The target was a FaeA-like protein from Sphingomonadaceae: MTRHRSDTSAAAYAGIAPMADHLRAVVHKVLYAHPSGLTVDETCKVAGYARYSLQPRFTELLKKGMIRDTGQRRRNVSGANAIVWRATVLDRQEGAA

The starting design was a 92-residue minibinder: SEEELKEEEERLEEREDELEEILWILFYILVFIHPLIVEAKKKAKSSPGARIILPILKEIFDALEEIDFNIFDELDEVEDKLAKVRRKRAAQ

The site lay mostly on the target's helices, where I16, M19, Y52 and P56 offered nonpolar surface among the polar Q55 and T59 and the charged R51, E60 and K63. The target's strands added R73, I83 and W85. All structures and binding effects described here were computed, and none should be taken as an experimental result. Each set of edits was made on the parent, the best binder up to that point.

The first design modified the binder through L23F in helix 1 and F61V in helix 2, and its predicted affinity fell. One hydrophobic side chain grew while the other shrank. Neither parent nor variant could be placed reliably on the target, so no contact explained the loss.

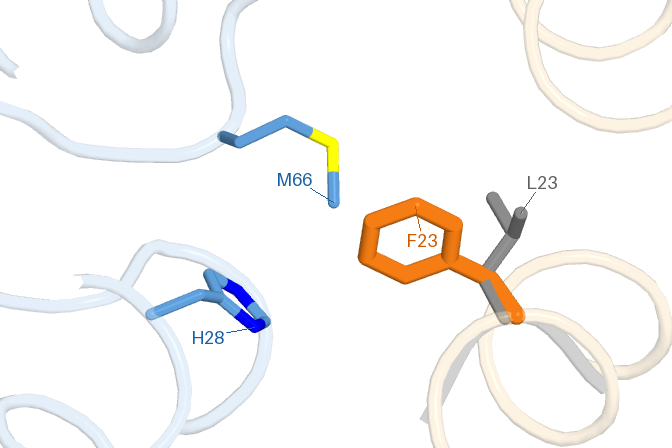
L23F is shown near target H28 and M66, with the old side chain gray, the new one orange and target residues blue. Here and below, any dashes link polar atoms that lie close in one sampled model; the description keeps to bonds found in a majority of the models.

With W24Y and F27T, modelled binding weakened. Both edits reduced the aromatic surface of helix 1, and the second introduced a β-branched residue, which helices generally accommodate poorly. The binding geometry remained uncertain.

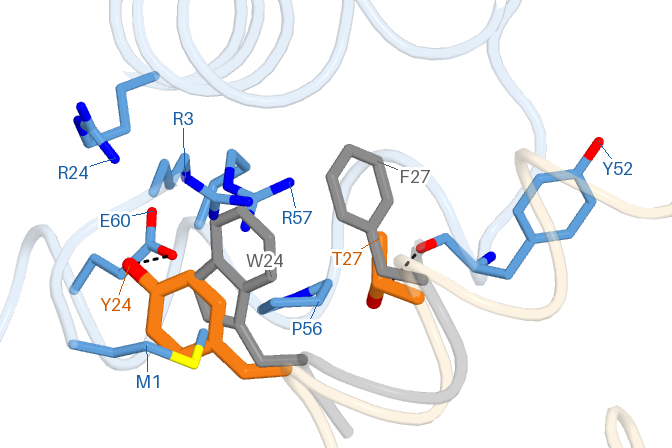
W24Y and F27T appear with target residues including Y52, P56, R57 and E60.

In simulations of the complex, the Y28D, D68K and D73N variant was predicted to bind less favorably than the parent. Helix 1 exchanged a ring for an acid and helix 2 lost two acids, but no dependable structure showed what these groups faced.

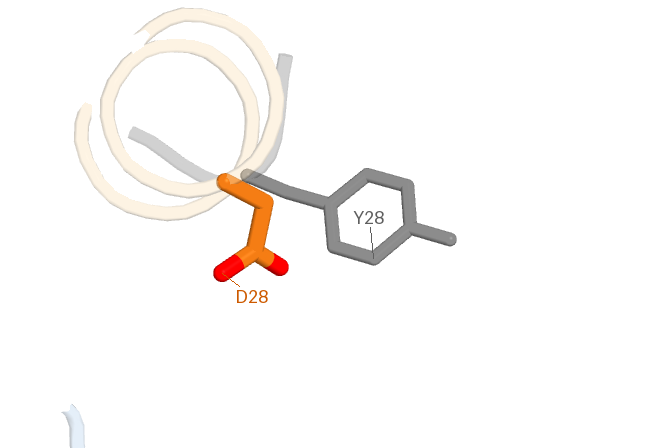
Y28D is shown with no target residue near enough to draw.

L30G and F72E yielded what was predicted to be a looser binder. Each helix gave up a large hydrophobic side chain, and glycine tends to destabilize helices. Either effect might have mattered, although the complex was too ill-defined to tell.

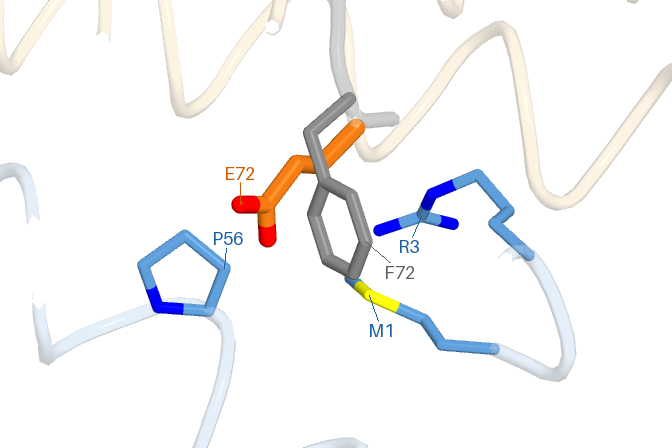
F72E appears with target M1, R3 and P56.

F27Y and H34V, both in helix 1, brought computed binding down against the parent. The first added a hydroxyl to a ring, and the second replaced an imidazole with a small nonpolar group. Their partners on the target, if any, were unresolved.

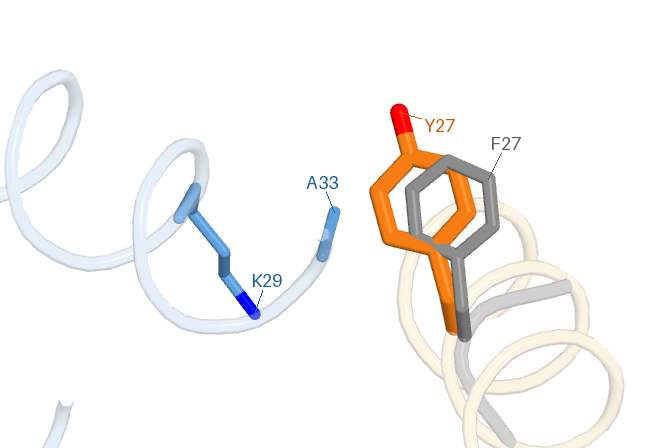
F27Y is drawn with target K29 and A33.

For this binder, F27L and D76L hindered predicted binding. Leucine replaced a ring on helix 1 and an acid on helix 2, again without a settled orientation from which to read a cause.

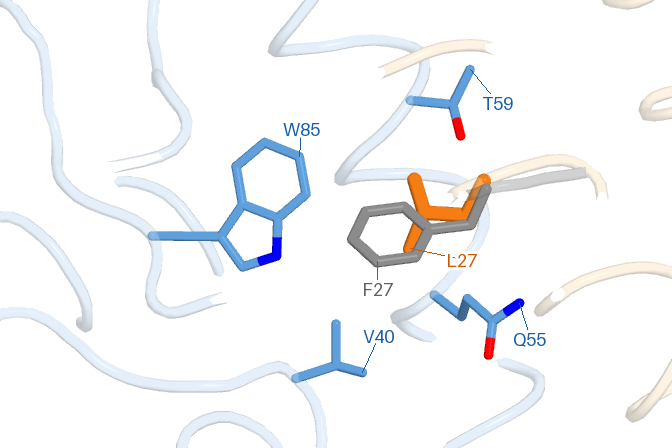
F27L appears with target V40, Q55, T59 and W85.

When the binder was modified through E20K, L23I and F72I, its expected affinity fell. This design reversed a charge on helix 1 and put a β-branched residue into each helix. No contacts could be assigned to any of them.

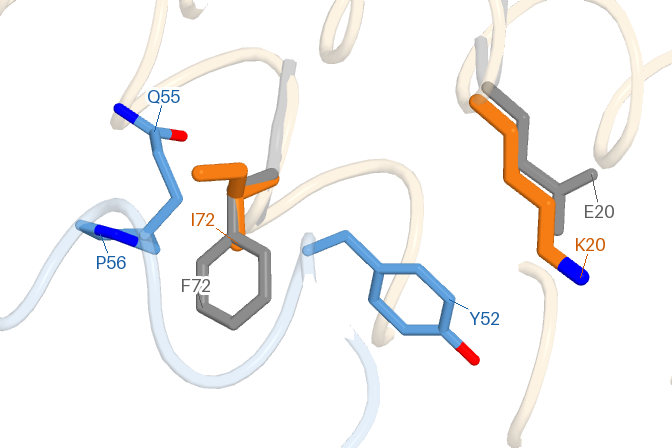
E20K and F72I are shown with target Y52, Q55 and P56.

With E20D and F32W, modelled binding held roughly steady. Both helix 1 edits preserved chemical character, giving a shorter acid and a larger aromatic. The placement stayed uncertain, and the parent was retained.

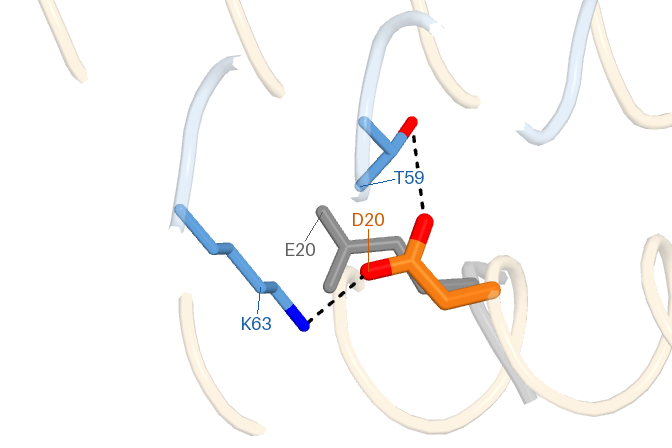
E20D is drawn with target T59 and K63.

In simulation, the L36A and F72L variant had less favorable computed binding than the parent. Hydrophobic bulk was trimmed from both helices, but whether this affected the interface or the binder's own core could not be determined.

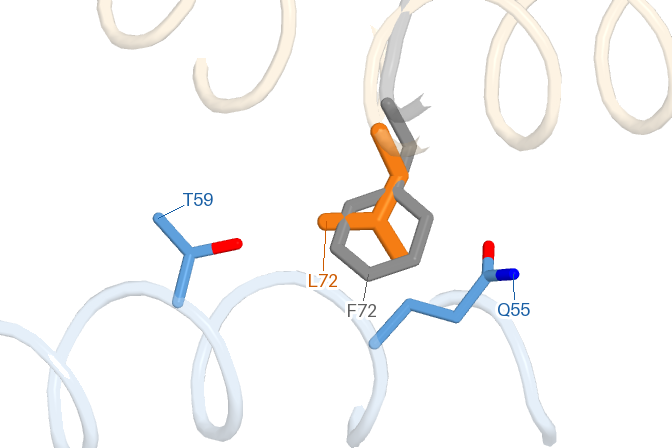
F72L appears with target Q55 and T59.

D73A, E79R and K88A, applied to helix 2, yielded a far tighter binder in the prediction, and this design became the parent. The binder now took a well-defined position. Its R79 hydrogen-bonded to target T59 and lay against target I83 and W85, while neither new alanine made lasting contact. Arginine suited this patch, having a long stem for nonpolar packing and a tip that donates hydrogen bonds. E79R was therefore a plausible contributor, though its effect was not separated from the removal of the other two charges.

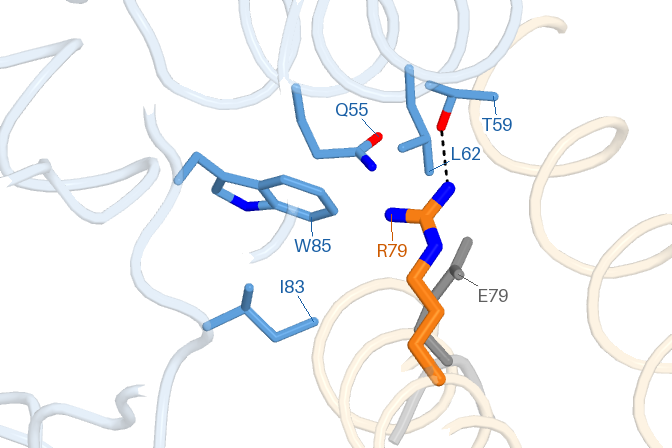
E79R is shown with target Q55, T59, L62, I83 and W85.

E20R, Y28N and D80N sent computed binding far below that of the new parent. Binder E20 had rested on target T59 and formed a salt bridge with target K63, binder D80 had paired with target R73, and binder Y28 had covered target I16. The edits removed both acids and the ring, and the defined arrangement disappeared. Lost charge complementarity and lost packing were both likely causes.

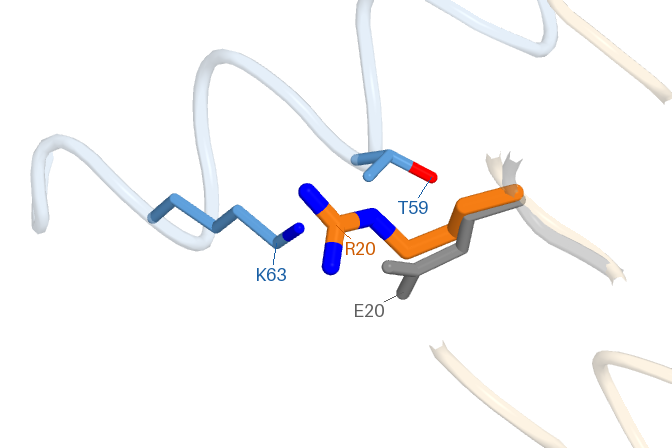
E20R appears with target T59 and K63.

F27W, L30F and E65M greatly hindered predicted binding. In the parent, binder F27 had been surrounded by target I16, M19, L23, Y52, S53, P56 and R57. Binder L30 had leaned on target Y52, whereas binder E65 had only grazed target R51 and Y52. The variant had no reliable placement, perhaps because two enlarged side chains crowded the same tyrosine.

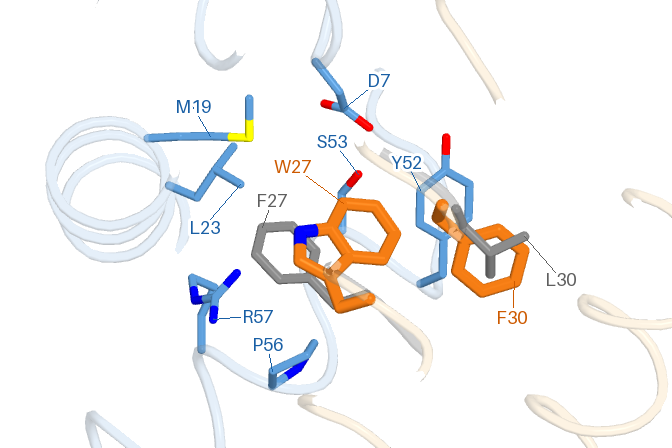
F27W and L30F are drawn with target residues including M19, L23, Y52 and P56.

The binder was next modified through Y28Q, F61W and D68Y, and its expected affinity fell steeply. Binder Y28 and F61 had supplied rings to target I16 and Y52, respectively, and binder D68 had formed a salt bridge with target R51. Tyrosine could not supply that charge, and tryptophan may have been too bulky, but the variant's geometry was too uncertain to confirm either explanation.

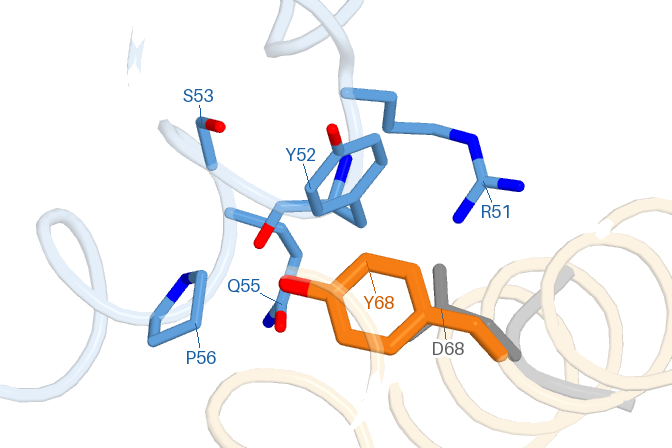
D68Y appears with target R51, Y52, S53, Q55 and P56.

With F27L and L30M, modelled binding weakened greatly. Both original side chains had touched target Y52, and after their replacement the binder no longer settled in a clear position. Since both new residues were also nonpolar, hydrophobicity alone appeared insufficient here, and shape probably mattered.

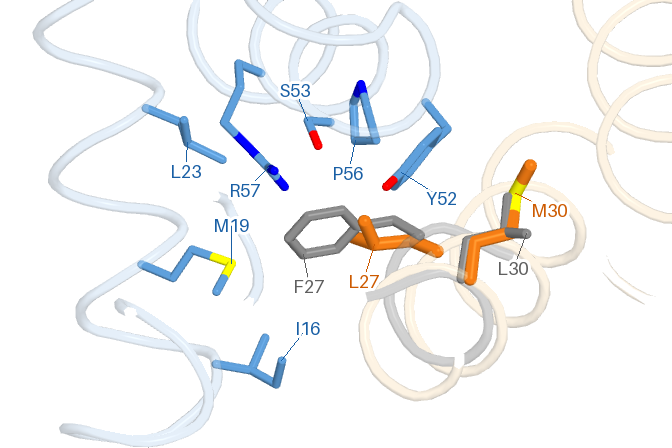
F27L and L30M are shown with target residues including I16, M19, Y52 and P56.

In simulations, the E20D and F61I variant was predicted to bind far less favorably than the parent. Binder D20 kept the packing against target T59 and the salt bridge to target K63, and added a hydrogen bond to that threonine. Binder I61, however, lost the phenylalanine's contact with target Y52, although binder H34 now touched and hydrogen-bonded to that tyrosine. The missing ring was the likelier cause, especially as E20D had earlier been part of a neutral design, albeit on a different parent.

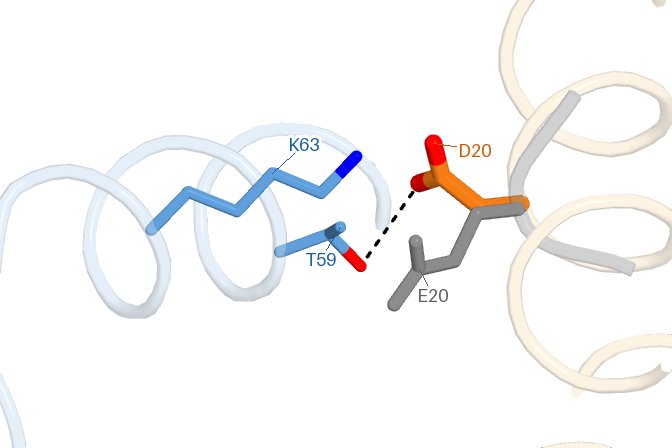
E20D is shown beside target T59 and K63.

F69H, L75Y and D76E yielded a binder predicted to be looser. Binder H69 preserved the packing against target R51 and added a hydrogen bond to it. Binder Y75 lay against target T59 and W85, where leucine had merely brushed the threonine, and binder E76 kept the contact with target I83 while gaining a hydrogen bond to its backbone. Meanwhile, binder R79 lost its hydrogen bond to target T59. Larger neighbors may have displaced the arginine, and the new polar contacts may not have repaid the cost of shedding water.

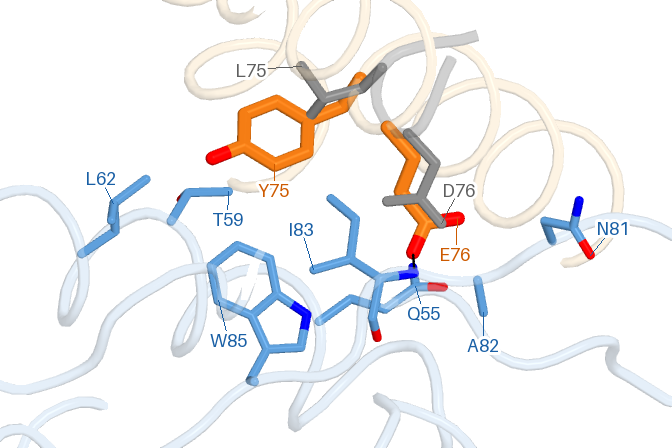
L75Y and D76E appear with target residues including T59, I83 and W85.

F27S and A73D moved computed binding up, and this design became the parent. Serine gave up most of the phenylalanine's broad contact but still touched target P56 and formed a hydrogen bond to the backbone of target Y52. The restored binder D73, unlike alanine, made a salt bridge with target R51 and met target A80. The binder also shifted, and its W24 left target I16 for target P56, T59 and E60. The smaller residue may have allowed this reseating while the acid stabilized it, but neither edit was tested alone.

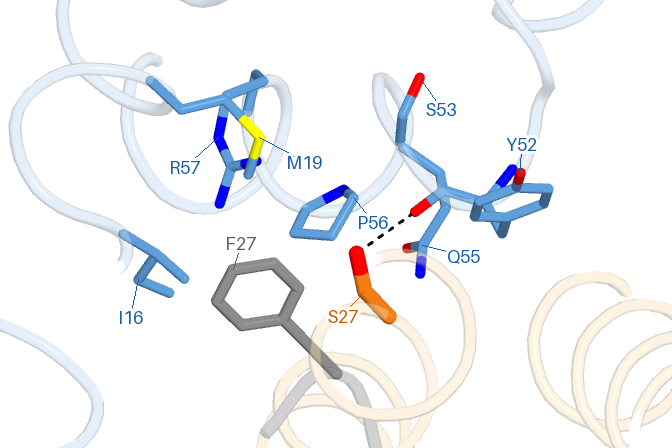
F27S is drawn with target residues including Y52, S53, P56 and R57.

For this binder, S27R, F61W and F72W severely hindered predicted binding. Binder S27 had fitted against the target's Y52 backbone and P56, binder F61 against target Y52, and binder F72 against target V40, R51 and Q55. All three side chains grew, and no trustworthy arrangement remained, which suggested crowding. The parent was kept.

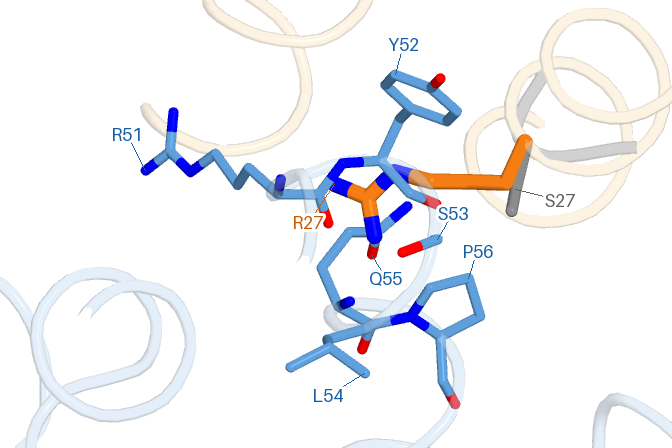
S27R appears with target residues R51 through P56.

The best design overall carried F27S, E79R and K88A, with position 73 returned to aspartate. It had a well-defined modelled interface and was predicted to bind far better than the start.

Its sequence was: SEEELKEEEERLEEREDELEEILWILSYILVFIHPLIVEAKKKAKSSPGARIILPILKEIFDALEEIDFNIFDELDEVRDKLAKVRRARAAQ

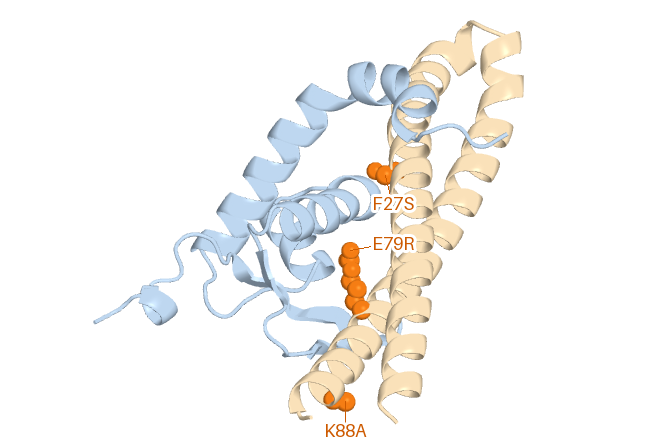
The whole final complex is shown with the target pale blue, the binder pale orange and the side chains that differ from the start as orange spheres.

The predictions favored a binder that surrounded the target's Y52 and P56 with closely fitted side chains and met its basic residues with acids. On helix 1, this meant tryptophan at 24, a small hydrogen-bonding serine at 27, tyrosine at 28 against target I16, and aliphatic residues at 30 and 31 against target Y52. On helix 2, it meant phenylalanines at 61, 69 and 72, and an arginine at 79 spanning target T59, I83 and W85. Binder E20, D73 and D80 paired with target K63, R51 and R73, respectively, while binder D68 ended up hydrogen-bonded to target Q55.

The predictions disfavored designs that stripped the acids from binder positions 20 and 80, resized the rings at 61 or 72, replaced the leucine at 30, or enlarged the residues at 75 and 76. At position 27, serine was the only replacement found in an improved design, and even the similar threonine fared worse when paired with W24Y on the starting binder. Because every design combined edits, these preferences remained inferences about individual positions.